Substitutions in a nanobody against a Hexamita inflata cyclophilin-like protein

The target is the cyclophilin-like domain-containing protein from Hexamita inflata.

Target sequence, possibly a single domain: MSIHIYSNKNDYLVAELLSVADKTANIQIHNIDQSLEARSVPIEELIPLCSGKDALPKGTKVLAMWFDDQSAMYCINYYEAELVYDYNPGASFSVQLKFGQANKNQIVDVRTVALM

Starting nanobody, numbered sequentially rather than by an antibody scheme: QVQLQESGGGLVQAGGSLRLSCAASGRTDSIIVMGWFRKAPGKEREFVAAINYLVDKIYYADSVKGRFAFSRDNAKNTVYLQMNSLKPEDTAVYYCVAQALEDYGSGSPIIKTYWGQGTQVTVSS

Here is the predicted structure of the unmutated complex.
Amino acid sequence: MSIHIYSNKNDYLVAELLSVADKTANIQIHNIDQSLEARSVPIEELIPLCSGKDALPKGTKVLAMWFDDQSAMYCINYYEAELVYDYNPGASFSVQLKFGQANKNQIVDVRTVALM
Amino acid sequence: QVQLQESGGGLVQAGGSLRLSCAASGRTDSIIVMGWFRKAPGKEREFVAAINYLVDKIYYADSVKGRFAFSRDNAKNTVYLQMNSLKPEDTAVYYCVAQALEDYGSGSPIIKTYWGQGTQVTVSS
Repeated sequence: MSIHIYSNKNDYLVAELLSVADKTANIQIHNIDQSLEARSVPIEELIPLCSGKDALPKGTKVLAMWFDDQSAMYCINYYEAELVYDYNPGASFSVQLKFGQANKNQIVDVRTVALM
Repeated sequence: QVQLQESGGGLVQAGGSLRLSCAASGRTDSIIVMGWFRKAPGKEREFVAAINYLVDKIYYADSVKGRFAFSRDNAKNTVYLQMNSLKPEDTAVYYCVAQALEDYGSGSPIIKTYWGQGTQVTVSS
């Protein structure tokens, strides 16, 4: 069972991949209100999380969890970001990300991001 | 799963102090944020203080900076809120909160948010 990101036009949501038959994925979507929603979607609509085993160059576009320092909480949904420095596999999984209009970069584990 | 147990609330006169505690149990190694929110009658729940463990940084709401001090005891999986120079507007139910990165066996974590039951803090004039 693996975690993917599903786009529903307004949000990038965490989706648990339950099963695959042909090109159809049965998923459980984690909604913003934390409710769970089962859905069947084409497999190509899902974006897998990174394994952390591949190098990623500076500027790579990703989806990542965002920390709101006004409420001191991570948002449930994912946001667009990009790598500020090259990521090279090794002893650390840390990546520094720039989120859209945000004033400061954030550090996350590369295995929690998805490549766009 | 994470369970949160708050303690330390009560009645105190303005200018006084209280110390809140929140002990976490269960899958505590998955906790990435831990802290406090409060809810006063007629007001929205508001952030008070928390730590983001991924970046090892403590955050405070502007309304409590300099009066409240957040601390932790990692060996006990416990956070504390020392509340000094209390004002009547600090009256609220204080909730411990934790966010955990939960693994479904895939190695790809999901954020889950856990709330305590709340502890009443009442500051009299």

All structures here are computed, so every effect on binding is a prediction rather than a measurement.

Would p.Ser108Phe, replacing a CDR3 serine that rests against target Ile3 and Leu49, count as affinity-maturing? No, it erodes predicted affinity, and the starting design remains the parent, the best design so far. The phenylalanine touches the same residues, while binder Tyr104 loses contact with target Glu16. The bulky ring may shift the loop without finding a new partner.

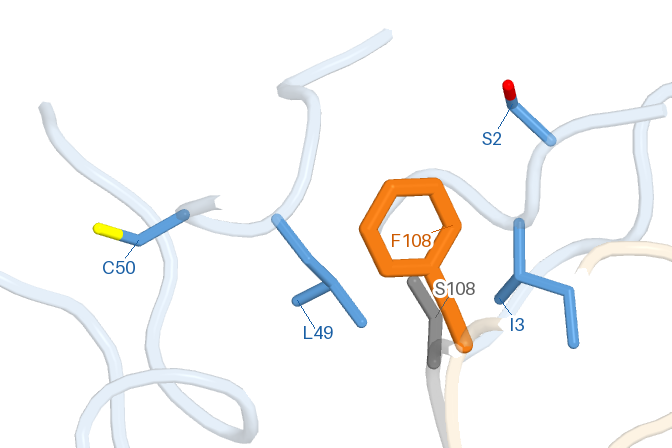
The p.Ser108Phe site, with the old side chain in gray, the new one in orange, and target Ser2, Ile3, Leu49 and Cys50 in blue. In every panel, a dashed line is a polar contact in that particular model; the text counts only contacts that most of the models share.

Could p.Tyr59Leu, at a CDR2 tyrosine lying against target Phe67, Asp69 and Ala72, weaken the interaction? Unlikely; predicted binding stays similar, and the parent is kept. Leucine retains Phe67 and Asp69 but not Ala72, and binder Ser108 slips off target Leu49. A sizeable hydrophobic side chain seems able to do most of the ring's job.

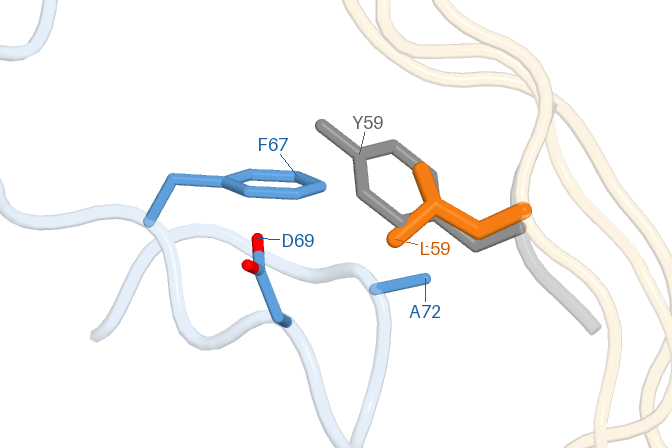
The p.Tyr59Leu site with target Phe67, Asp69 and Ala72.

What's the binding verdict on p.Ile110Val, which shortens a CDR3 side chain touching target Ile3, Val14 and His30? Indifferent: no real change is predicted, so the parent stands. Valine still meets Ile3 and Val14, which suggests that the lost His30 contact contributes little.

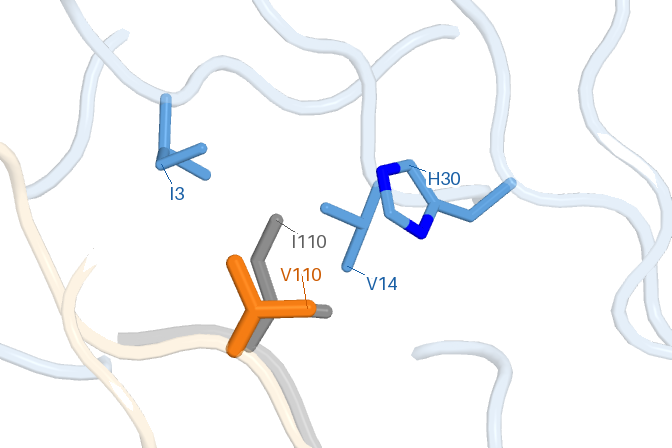
The p.Ile110Val site with target Ile3, Val14 and His30.

Frankly, is p.Tyr59Ala bad news, given that it removes the CDR2 ring beside target Phe67, Asp69 and Ala72? Yes, modelled binding suffers, and the mutant is dropped. Alanine makes no lasting target contact. Binder Val55, Leu101 and Pro109 pick up target Ile107, Asp109 and Arg111, respectively, without making up the loss. Since leucine is tolerated, position 59 probably needs enough hydrophobic bulk to reach Phe67.

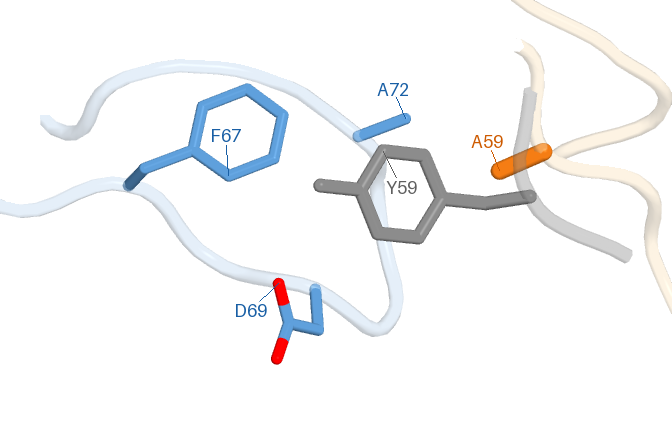
The p.Tyr59Ala site with target Phe67, Asp69 and Ala72.

Would p.Tyr59Arg mature affinity by placing a positive charge where the tyrosine meets target Phe67, Asp69 and Ala72? No, computed affinity falls, and the tyrosine stays. Arginine forms a salt bridge with Asp69 but gives up the packing. Binder Val55 and Pro109 gain target Ile107 and Arg111, respectively, while binder Tyr104 loses target Glu16. A charge pair apparently cannot replace the Phe67 contact that tyrosine and leucine share.

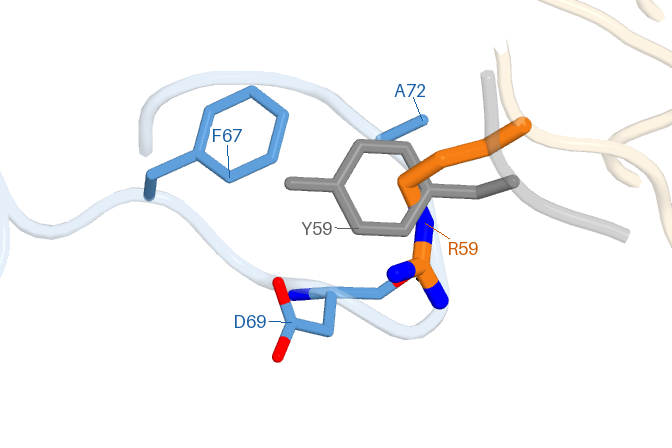
The p.Tyr59Arg site with target Phe67, Asp69 and Ala72.

Could p.Val33Lys, at a CDR1 valine nestled against target Tyr74, weaken the interaction? Yes, it is predicted to weaken it greatly, and the mutant is discarded. No reliable bound arrangement emerges, so there are no new contacts to read. A long, charged lysine plausibly fits poorly among the binder side chains that crowd around Tyr74.

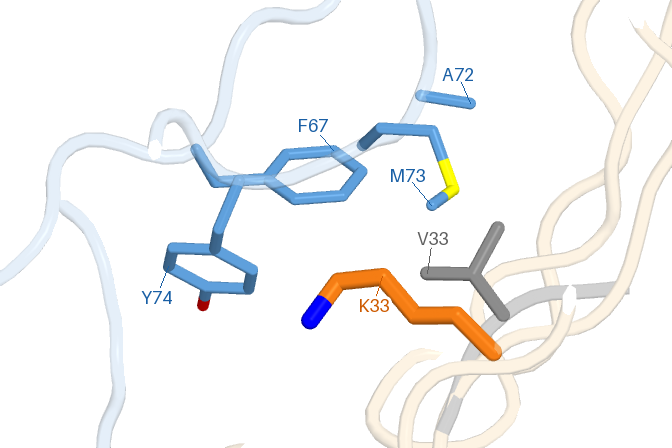
The p.Val33Lys site with target Phe67, Ala72, Met73 and Tyr74.

What's the verdict on p.Gln99Ile, where the CDR3 glutamine touches target Met73 and Tyr74 and hydrogen-bonds to the Tyr74 backbone? Very unfavorable: predicted binding is far weaker, so the glutamine stays. This mutant cannot be placed on the target with any certainty. Isoleucine's side chain cannot make the hydrogen bond and branches close to the main chain, and either difference could be responsible.

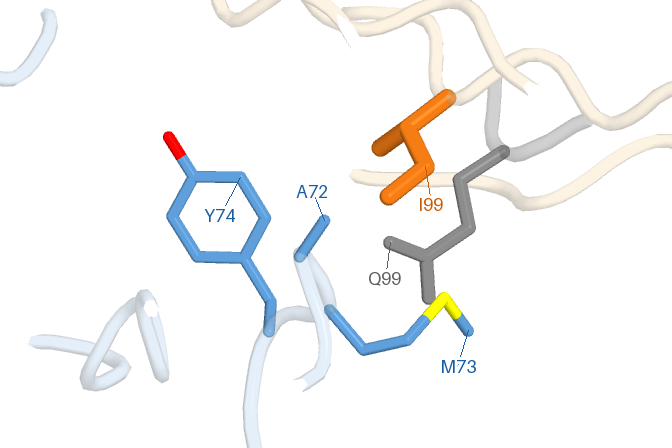
The p.Gln99Ile site with target Ala72, Met73 and Tyr74.

In plain terms, is p.Ser108Leu, at the CDR3 serine next to target Ile3 and Leu49, bad news? Yes, binding is expected to suffer, and the parent is unchanged. The leucine touches Leu49 but loses Ile3. Together with the phenylalanine mutant, this suggests that large hydrophobic groups sit badly in this part of the loop, despite the hydrophobic target residues nearby.

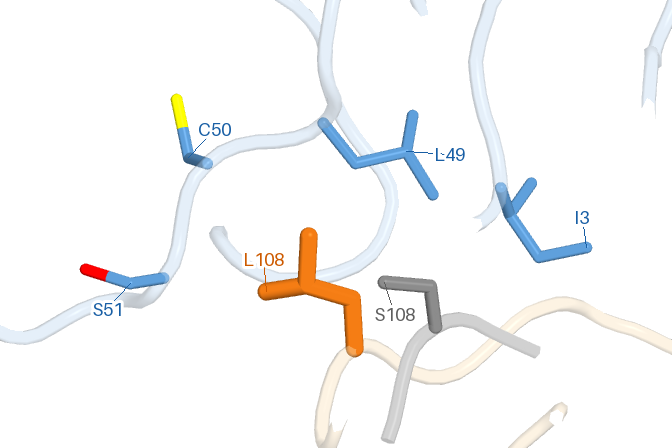
The p.Ser108Leu site with target Ile3, Leu49, Cys50 and Ser51.

Would p.Ile110Phe, which puts a ring where CDR3 meets target Ile3, Val14 and His30, be an affinity-maturing change? No, predicted affinity stays flat, and the substitution is not adopted. Phenylalanine keeps the same partners. Binder Tyr104 trades target Glu16 for Met1, and binder Ser106 leaves target Ser2. The site seems to have room for extra bulk without rewarding it.

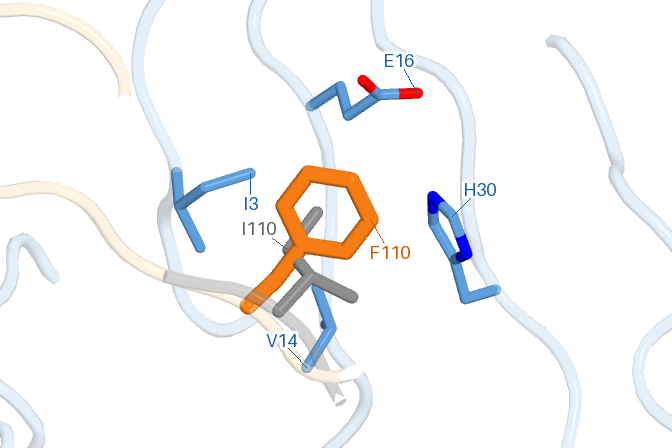
The p.Ile110Phe site with target Ile3, Val14, Glu16 and His30.

Could p.Ile110Leu weaken the interaction by moving the branch point of the side chain on target Ile3, Val14 and His30? Unlikely; modelled binding is about the same, and the parent keeps isoleucine. Leucine holds Ile3 and Val14 but not His30, and binder Tyr104 loses target Glu16. Position 110 appears to accept hydrophobic side chains of several shapes.

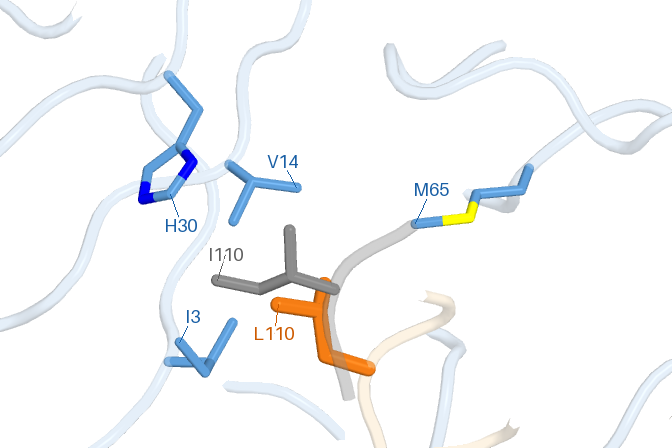
The p.Ile110Leu site with target Ile3, Val14, His30 and Met65.

What's the binding verdict on p.Ser106Asp, at a CDR3 serine that leans on target Ser2? Favorable: stronger binding is predicted, and this mutant becomes the parent. Asp106 keeps the Ser2 contact and adds a backbone-to-backbone hydrogen bond with target Met1. Binder Tyr104 now touches target Met1 and Ser2 and hydrogen-bonds to target Glu16, although binder Ser108 loses target Leu49. Because the bond to Met1 uses main-chain atoms, aspartate may help mainly by settling the loop against the start of the target chain.

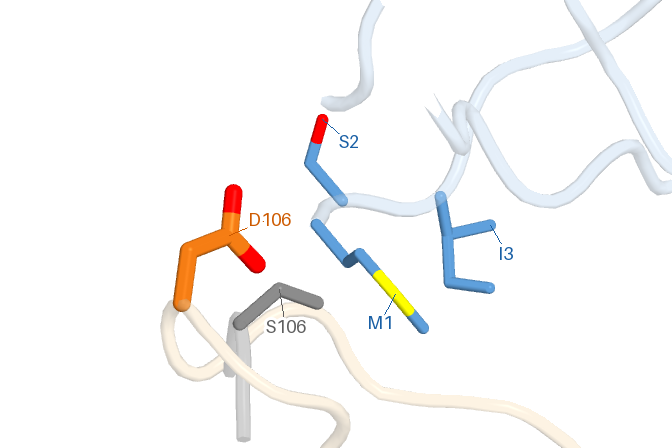
The p.Ser106Asp site with target Met1, Ser2 and Ile3.

Honestly, is p.Gly107Glu bad news, when this CDR3 glycine has no stable contact with the target? Yes, predicted binding suffers, and the glycine is retained. Glutamate finds no partner either. Binder Asp106 loses its bond to target Met1, and both it and binder Tyr104 leave target Ser2, while binder Val55 gains target Ile107. Glycine may allow a turn that glutamate resists, or the new charge may repel Asp106.

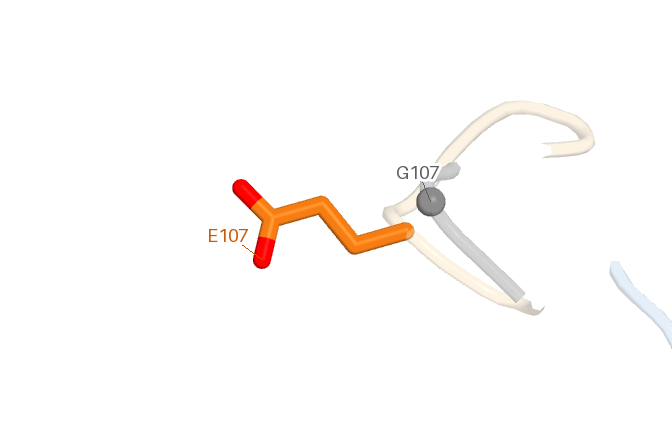
The p.Gly107Glu site, with no target residue near enough to be drawn.

Would p.Leu101Ile, at a CDR3 leucine in contact with target Thr112, mature affinity? No, it lowers computed affinity and is set aside. Isoleucine touches target Asp109 instead, and binder Val55 gains target Ile107. Binder Tyr104 loses target Ser2 and its hydrogen bond to target Glu16, and binder Asp106 loses its bond to target Met1. Branching nearer the backbone probably repositions the loop, with costs several residues away.

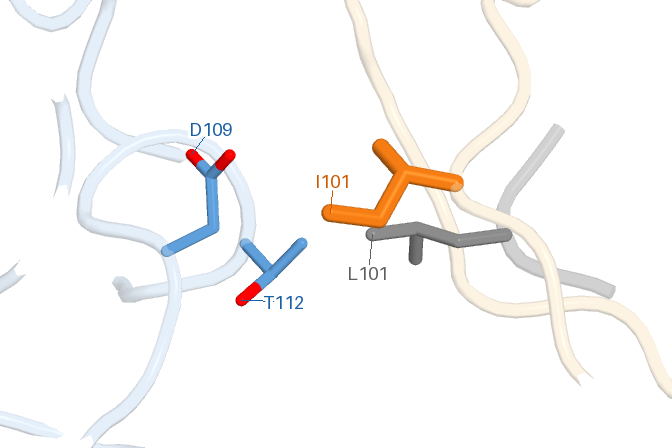
The p.Leu101Ile site with target Asp109 and Thr112.

Could p.Ser108Asn, at a serine that touches target Ile3 in the current parent, weaken the interaction? Unlikely; binding is expected to stay similar, and the parent stands. Asparagine meets target Leu49 instead and hydrogen-bonds to the backbones of target Cys50 and Arg111, while binder Val55 gains target Ile107. However, binder Asp106 loses its bond to target Met1, and binder Pro109 leaves target Leu49 and Thr112. The gains and losses may cancel, with a small polar residue fitting better than phenylalanine or leucine did in the earlier parent.

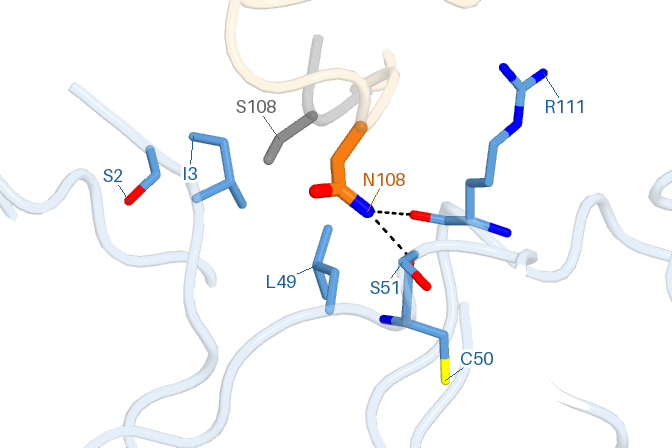
The p.Ser108Asn site with target residues including Ile3, Leu49, Cys50 and Arg111.

What's the verdict on p.Ile111Leu, where the CDR3 isoleucine sits against target Met65 and Tyr74? Favorable: modelled binding strengthens, and the substitution joins p.Ser106Asp in a new parent. Leu111 keeps Tyr74 and gives up Met65, which binder Leu101 now touches. The change in branching may let the two leucines share this hydrophobic surface more comfortably, though the contacts alone do not establish why it helps.

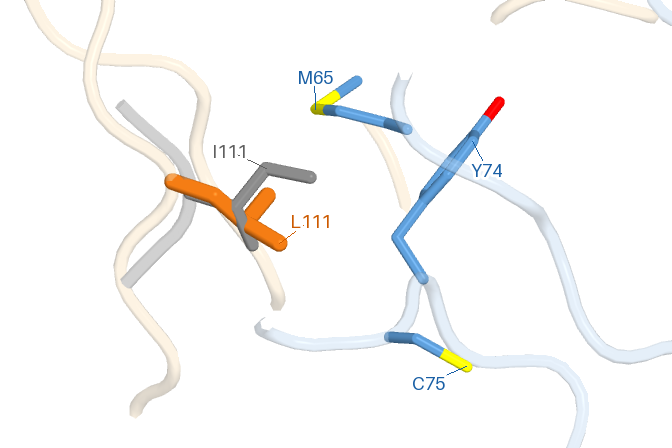
The p.Ile111Leu site with target Met65, Tyr74 and Cys75.

Put bluntly, is p.Gly107Glu bad news in this new parent, where the glycine still has no regular target partner? Yes, predicted binding drops, and the mutant is rejected. Glutamate again makes no lasting contact. Binder Ser108 loses a hydrogen bond to the backbone of target Ile3 and binder Pro109 loses target Leu49, although binder Ile110 gains target Val14. Neighboring contacts are lost in both parents, which suggests that glycine supports the loop's shape.

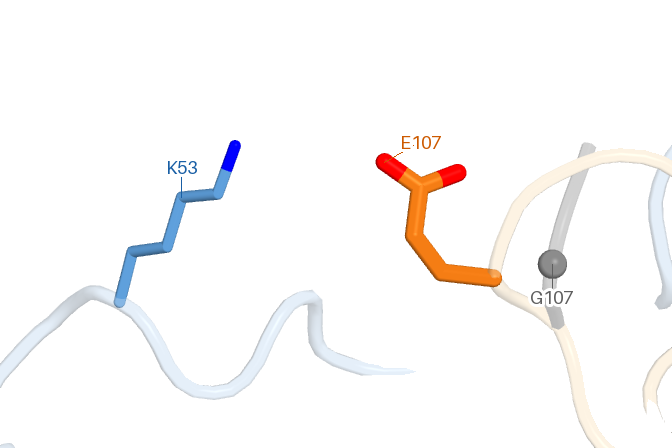
The p.Gly107Glu site with target Lys53.

Which design comes out best overall? It is the nanobody carrying p.Ser106Asp and p.Ile111Leu, which is predicted to bind far better than the starting design and has a confidently modelled interface.

Final sequence: QVQLQESGGGLVQAGGSLRLSCAASGRTDSIIVMGWFRKAPGKEREFVAAINYLVDKIYYADSVKGRFAFSRDNAKNTVYLQMNSLKPEDTAVYYCVAQALEDYGDGSPILKTYWGQGTQVTVSS

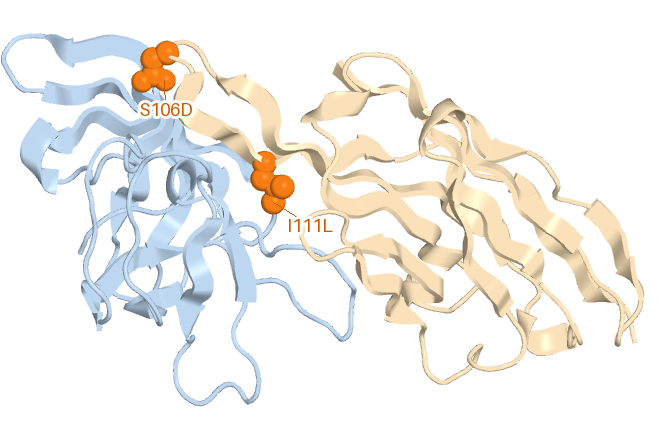
The whole final complex, with the target in pale blue, the binder in pale orange, and the side chains from p.Ser106Asp and p.Ile111Leu as orange spheres.

So what does this target want from a binder? The predictions favor a close fit around the target loop from Met65 to Tyr74. Binder Ile32, Val33 and Leu111 lie against Tyr74, binder Asn52 and Gln99 hydrogen-bond to it, and framework Phe37 and Phe47 cover target Ser71 to Met73. The favored side chains are a compact hydrophobic one at binder position 33, glutamine at 99, leucine at 111, and tyrosine or leucine at 59 to reach target Phe67.

The predictions also favor a CDR3 shaped to meet target Met1 to Ile3 and Glu16. In the binder, that means leucine at 101, tyrosine at 104, aspartate at 106, glycine at 107 and a small polar residue at 108, while 110 accepts any of the hydrophobic residues tried. They argue most strongly against lysine at 33 and isoleucine at 99, and also against alanine or arginine at 59, isoleucine at 101, glutamate at 107 and bulky hydrophobic residues at 108.